Reading a nanobody interface on an ECF sigma factor

The surface this nanobody covers has two parts: a largely hydrophobic face formed by helices and edged with charges, and a loop carrying a tryptophan. It belongs to an RNA polymerase sigma-70 factor of the ECF subfamily, from Nocardioidaceae.

Target sequence: MSTANLSDPDLRRLLVRAATGDVEAFLDFYDATCAVTWRLELCRHGHADRAKDAVTRRYVGAWLHAAAQARSGLSARAWLLSLSPDLMPPLAWDDVARVGA

Starting nanobody: QVQLQESGGGLVQPGGSLRLSCAASGFTLRGSAMSWVRQAPGEGREWVSSIIFPFGGTYYADSVKGRFTIARDNVKNTLYLLMDSLKSDDTAVYYCAKHKNLFVLDGEYDYWGQGTQVTVSS

Predicted complex (target, then binder):
Amino acid sequence: MSTANLSDPDLRRLLVRAATGDVEAFLDFYDATCAVTWRLELCRHGHADRAKDAVTRRYVGAWLHAAAQARSGLSARAWLLSLSPDLMPPLAWDDVARVGA
Amino acid sequence: QVQLQESGGGLVQPGGSLRLSCAASGFTLRGSAMSWVRQAPGEGREWVSSIIFPFGGTYYADSVKGRFTIARDNVKNTLYLLMDSLKSDDTAVYYCAKHKNLFVLDGEYDYWGQGTQVTVSS
């Protein structure tokens, strides 16, 4: 499905679906928004690895807080850019190191 | 229905290499958080590596950093673990596992493969 240049109502609907756990909706949201997000983070960091980490943190925040977009008063794109990757907690990779008993 | 099937294990000498494969069906690897987890004889399961999100955030346990590489082929819907510089301590059954959540922060797995045996012996 083409996700390029989705309208703001379409993007907001994707975030509403993502808030219910719909991963495909979230991937469509990512595909529609990632070009600008990547350009922003590459300009900010000047280094691909740091930009990748910042993009990851931004989309982690968007996934975890997708329901908040509707209350933000912002368009979906502006809301995504308002998220601060530096304020999102890092994923706790060490917490997956031991799988249950 | 979701299925994960590992292959590529075997007997290898120390310093050797193996590539494990995990064929996934019933879901798209691109949209999933996936891990390799291993279990040595008489021990609990130990997380080895994870890959998340389409652009490939990859993470490794300290014990395997620099020696193992997790990779994903979204066309074949197959997860890989490329293992180099193998040591006897790497002997284990290796499982491919799908996380319940898109990101591994919640730590819950909902599907497991059957496992593939890797034996590193001199």

Numbering runs sequentially along each chain, not by an antibody scheme, and residues belong to the binder unless marked as the target's. At the start, R30 in CDR1 pairs with target D31, while CDR2 and CDR3 lie across the helices and loop. Framework residues also meet the loop. Every structure and outcome here is computed, not measured in a laboratory.

Each candidate modifies the current lead, the best design so far, and is compared with it.

Candidate 1. Problem: In CDR2, P54 rests on target L27 and G56 grazes target K52. How do P54I and G56D affect binding? Solution: They boost predicted binding and are kept. I54 reaches target L27 and Y30, and D56 makes a backbone hydrogen bond with target K52, although F53 loses its packing. Either the larger hydrophobic side chain or the new bond could be responsible.

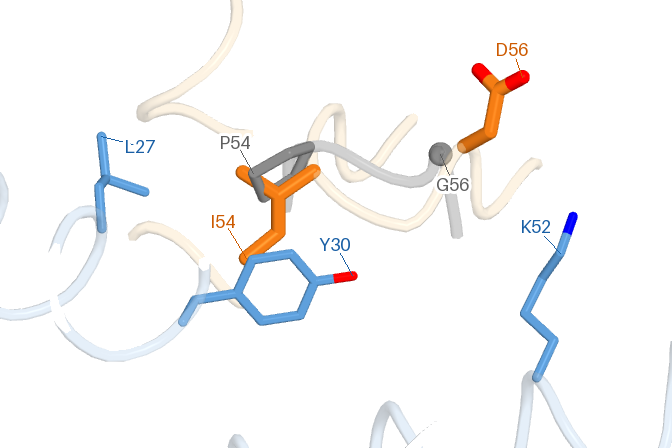
P54I and G56D near target L27, Y30 and K52, with old side chains gray, new ones orange and target residues blue. The close-ups each come from a single predicted structure, whose polar contacts are dashed; the discussion ignores those that don't recur across predictions.

Candidate 2. Problem: D56 bonds with target K52, and F103 in CDR3 sits against target F26, V60 and W63. Do D56W and F103Y raise, lower or preserve binding? Solution: They lower it in the model. The binder shifts, W56 lies against target Y30, W38 and K52, and Y103 meets target V60 and L64. Losing the bond or bringing a hydroxyl into a greasy patch may be costly.

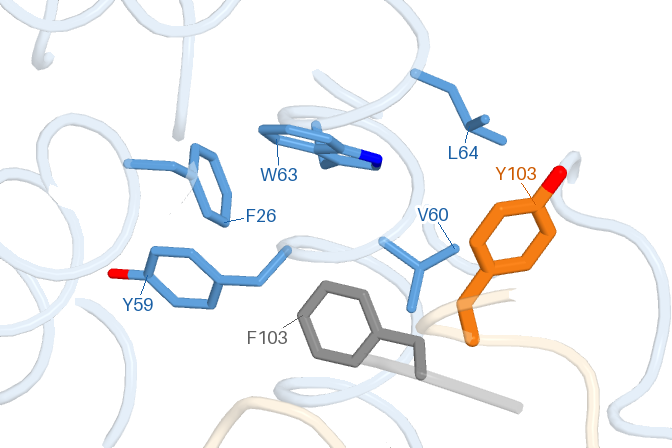
F103Y with target F26, V60, W63 and L64.

Candidate 3. Problem: R30 forms a salt bridge with target D31, while G31 skims target V23 and L27. Say we introduce R30Y and G31A: gain, loss or no real change? Solution: A large predicted loss. The binder can no longer be placed reliably. Tyrosine cannot replace arginine's charge, a plausible cause, though alanine may contribute.

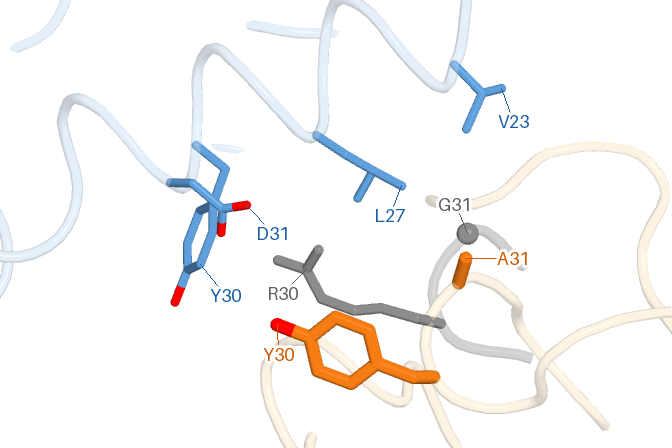
R30Y and G31A with target V23, L27 and D31.

Candidate 4. Problem: G31 makes only glancing contact with target V23 and L27. How does G31W alone change engagement? Solution: Predicted engagement weakens sharply. No dependable bound structure emerges. This spot in CDR1 may lack room for tryptophan, or may need glycine's backbone freedom.

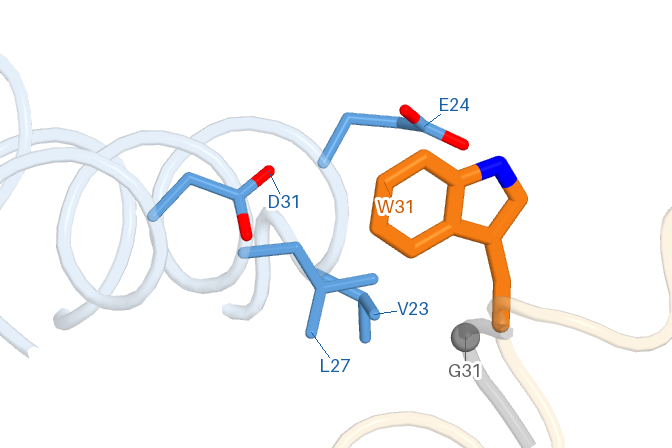
G31W with target V23, E24, L27 and D31.

Candidate 5. Problem: F103 nestles among target F26, V60 and W63. What happens if we go with F103M? Solution: Modelled binding gets weaker. Methionine touches the same residues, so the contacts alone do not explain it. A flat, rigid ring may suit these aromatic neighbours better than a flexible chain.

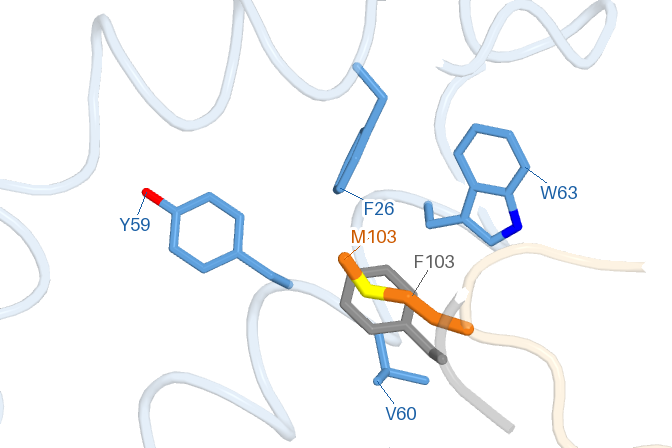
F103M with target F26, V60 and W63.

Candidate 6. Problem: D56 bonds with target K52, and D106 in CDR3 brushes target A92, D95 and V96. Are D56E and D106H likely to make the binder stickier? Solution: No, it is predicted to be less sticky. E56 only grazes target K52, and H106 only target A92. Glutamate keeps the charge but loses the bond, so geometry may matter at 56, though histidine's effect cannot be separated.

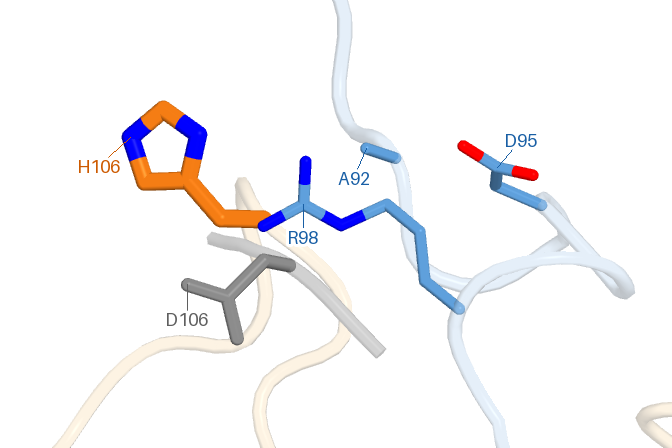
D106H with target A92, D95 and R98.

Candidate 7. Problem: R30 pairs with target D31, and S50 in CDR2 lies against target W93. What do R30D and S50I do to binding? Solution: They severely erode predicted binding. The model finds no convincing placement. Aspartate probably repels target D31, and branched isoleucine may crowd target W93.

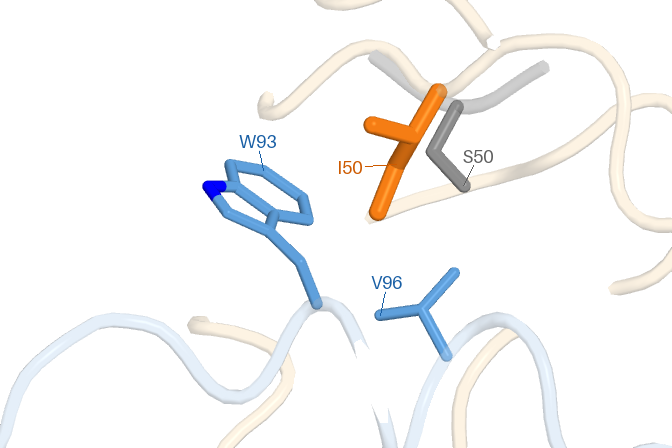
S50I with target W93 and V96.

Candidate 8. Problem: G31 skims target V23 and L27, and L102 in CDR3 leans on target V23 and W63. Do G31T and L102H raise, lower or preserve binding? Solution: They lower computed binding. Both new residues touch target V23, but H102 misses target W63, and F103 trades target V60 for V23 and L27. Polar histidine may fit this patch poorly, or losing glycine may hurt.

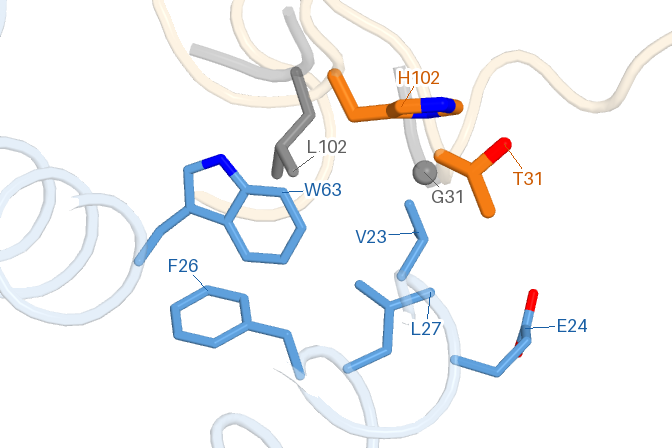
L102H and G31T with target V23, L27 and W63.

Candidate 9. Problem: G57 in CDR2 scarcely reaches target K52. Say we build in G57S: gain, loss or no real change? Solution: A predicted gain, giving a new lead. Serine hydrogen-bonds to target T56. As this is the only change, a small polar group finding a partner is the likely reason.

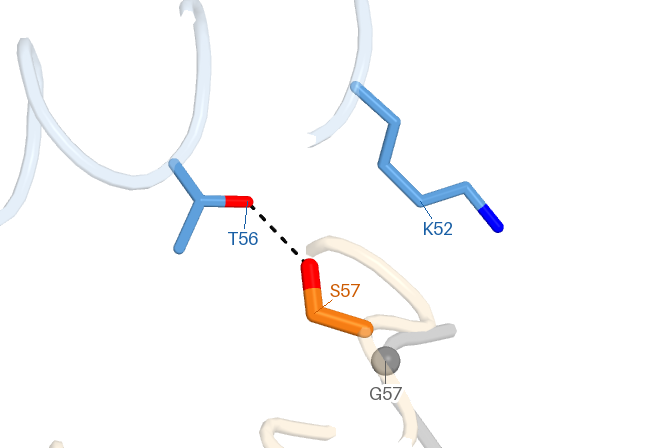
G57S with target K52 and T56.

Candidate 10. Problem: In the current lead, L102 touches target V23, and nearby V104 has no stable partner. How do L102M and V104P change engagement? Solution: They strengthen modelled engagement and carry forward. M102 spans target V23, F26 and W63. P104 rests on target W93 and forms a backbone-to-backbone hydrogen bond with target A92. Methionine may fill the patch better, while proline may hold CDR3 in a useful shape.

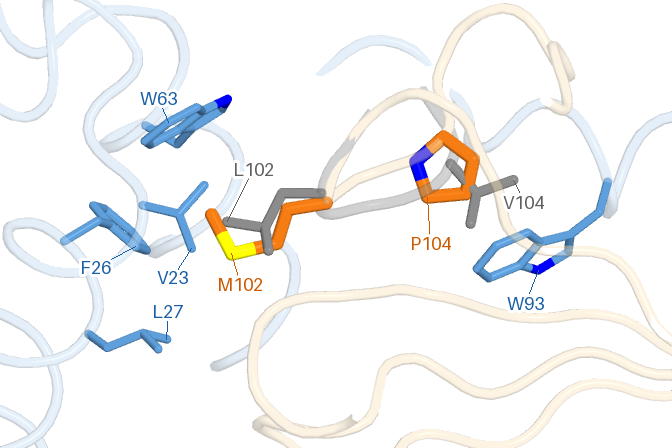
L102M and V104P with target V23, F26, W63 and W93.

Candidate 11. Problem: R30 pairs with target D31, and M102 covers target V23, F26 and W63. What happens with R30V and M102G? Solution: Predicted binding gets far weaker. The binder's position becomes uncertain, probably because the changes remove both a charge pair and a hydrophobic anchor.

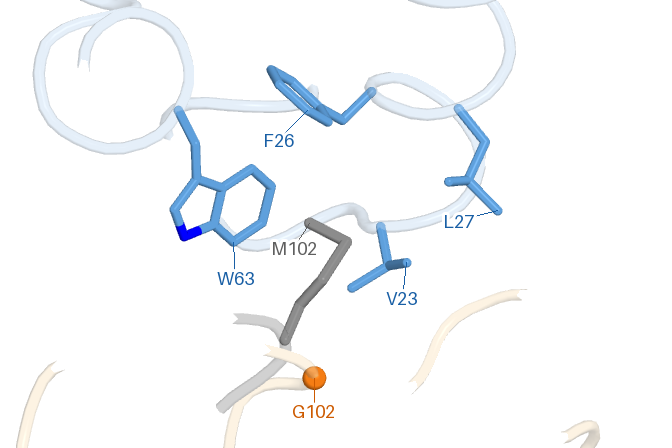
M102G, laid onto the current lead's pose, with target V23, F26, L27 and W63.

Candidate 12. Problem: G31 brushes target V23 and L27, and S50 contacts target W93. Are G31L and S50G likely to make the binder stickier? Solution: No, it is expected to be less sticky. L31 settles against target V23, E24 and L27, but G50 nearly loses target W93, and P104 replaces L105 on target L91. The added packing may not repay lost support at 50 or lost flexibility at 31.

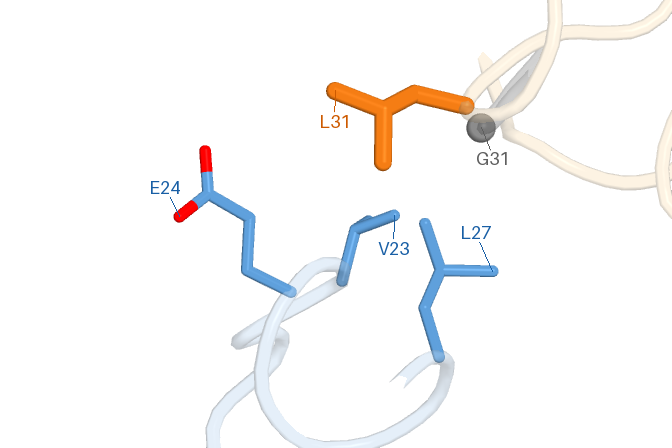
G31L with target V23, E24 and L27.

Candidate 13. Problem: S57 bonds to target T56, while P104 holds target A92 and W93. How do S57Y and P104Y affect binding? Solution: They greatly erode it in the model. Y57 hydrogen-bonds to target T56 and K52, but Y104 gives up proline's partners for target L91. The binder shifts, and W47 and S50 leave target W93. The bulkier rings may disrupt the wider fit.

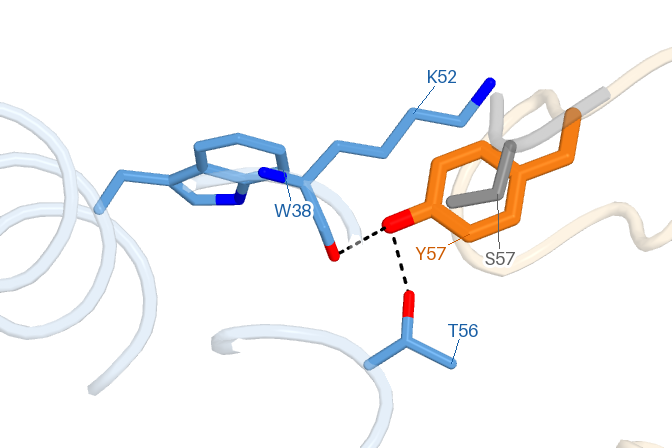
S57Y with target W38, K52 and T56.

Candidate 14. Problem: In CDR3, M102 meets target V23, F26 and W63, and L105 meets target V60, L64 and L91. Do M102R and L105T raise, lower or preserve binding? Solution: They lower predicted binding steeply. R102 keeps only target V23, and T105 touches target P89 instead. Charged and polar groups are probably poor matches for these oily surfaces.

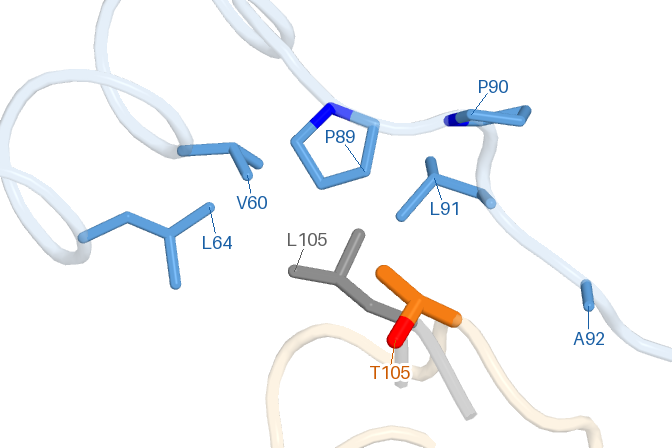
L105T with target V60, L64, P89 and L91.

Candidate 15. Problem: In CDR2, I54 sits on target L27 and Y30, and the binder's Y59 on target L91 and W93. Say we make I54M and Y59L: gain, loss or no real change? Solution: A large computed loss. M54 adds target F26, but the binder shifts, L59 moves to target V96, and W47, S50 and H99 all lose target W93. The tyrosine ring may help seat that tryptophan.

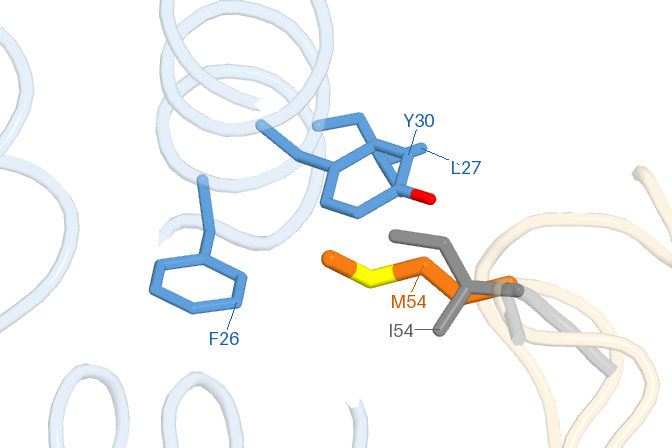
I54M with target F26, L27 and Y30.

Candidate 16. Problem: In CDR3, H99 lies against target W93, and L105 against target V60, L64 and L91. How do H99F and L105V change engagement? Solution: They strengthen predicted engagement and are kept. F99 stays on target W93, which I52 leaves, and V105 retains only target L64. N101 gains a hydrogen bond to target W63, M102 reaches target L27, and P104 reaches target L91. A less polar ring may suit the tryptophan, and smaller valine may let CDR3 settle.

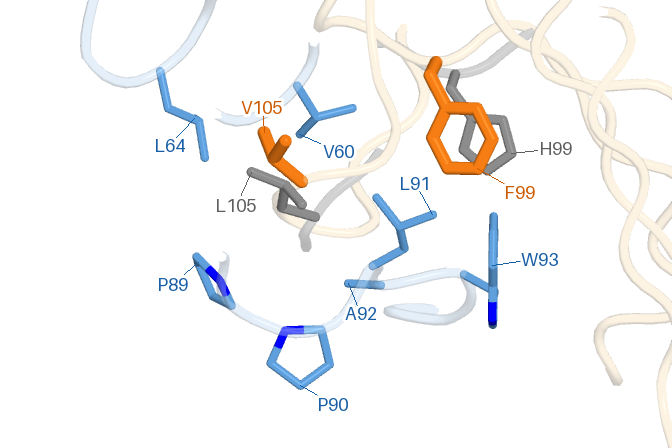
L105V and H99F with target L64, L91 and W93.

Candidate 16 is the best design overall, with predicted binding far better than the start. It carries P54I, G56D, G57S, H99F, L102M, V104P and L105V.

Final sequence: QVQLQESGGGLVQPGGSLRLSCAASGFTLRGSAMSWVRQAPGEGREWVSSIIFIFDSTYYADSVKGRFTIARDNVKNTLYLLMDSLKSDDTAVYYCAKFKNMFPVDGEYDYWGQGTQVTVSS

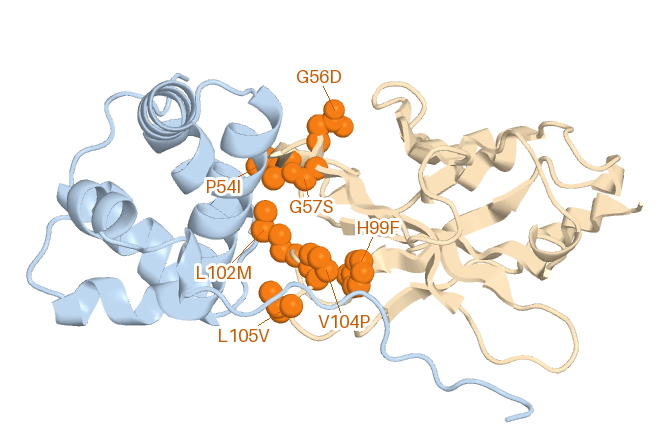
The whole final complex, with the target pale blue, the binder pale orange and side chains that differ from the start as orange spheres.

So what does this target want? On its helices, the predictions favor hydrophobic side chains: I54 and F55 around target Y30, M102 and F103 around target F26 and W63, and V105 on target L64. At the loop, they favor enclosing target W93 with the rings of W47, Y59, F99 and P104, supported by backbone bonds from P104 and G107 to target A92. At the edges, they favor R30 opposite target D31, D56 by target K52 and a small hydrogen-bonding serine at 57.

The predictions disfavor replacing R30 or G31, putting polar groups at 102 or 105, giving up phenylalanine at 103, and loosening the hold on target W93. Only G31W, F103M and G57S are tested alone, so the other preferences are inferred from paired changes and modelled contacts.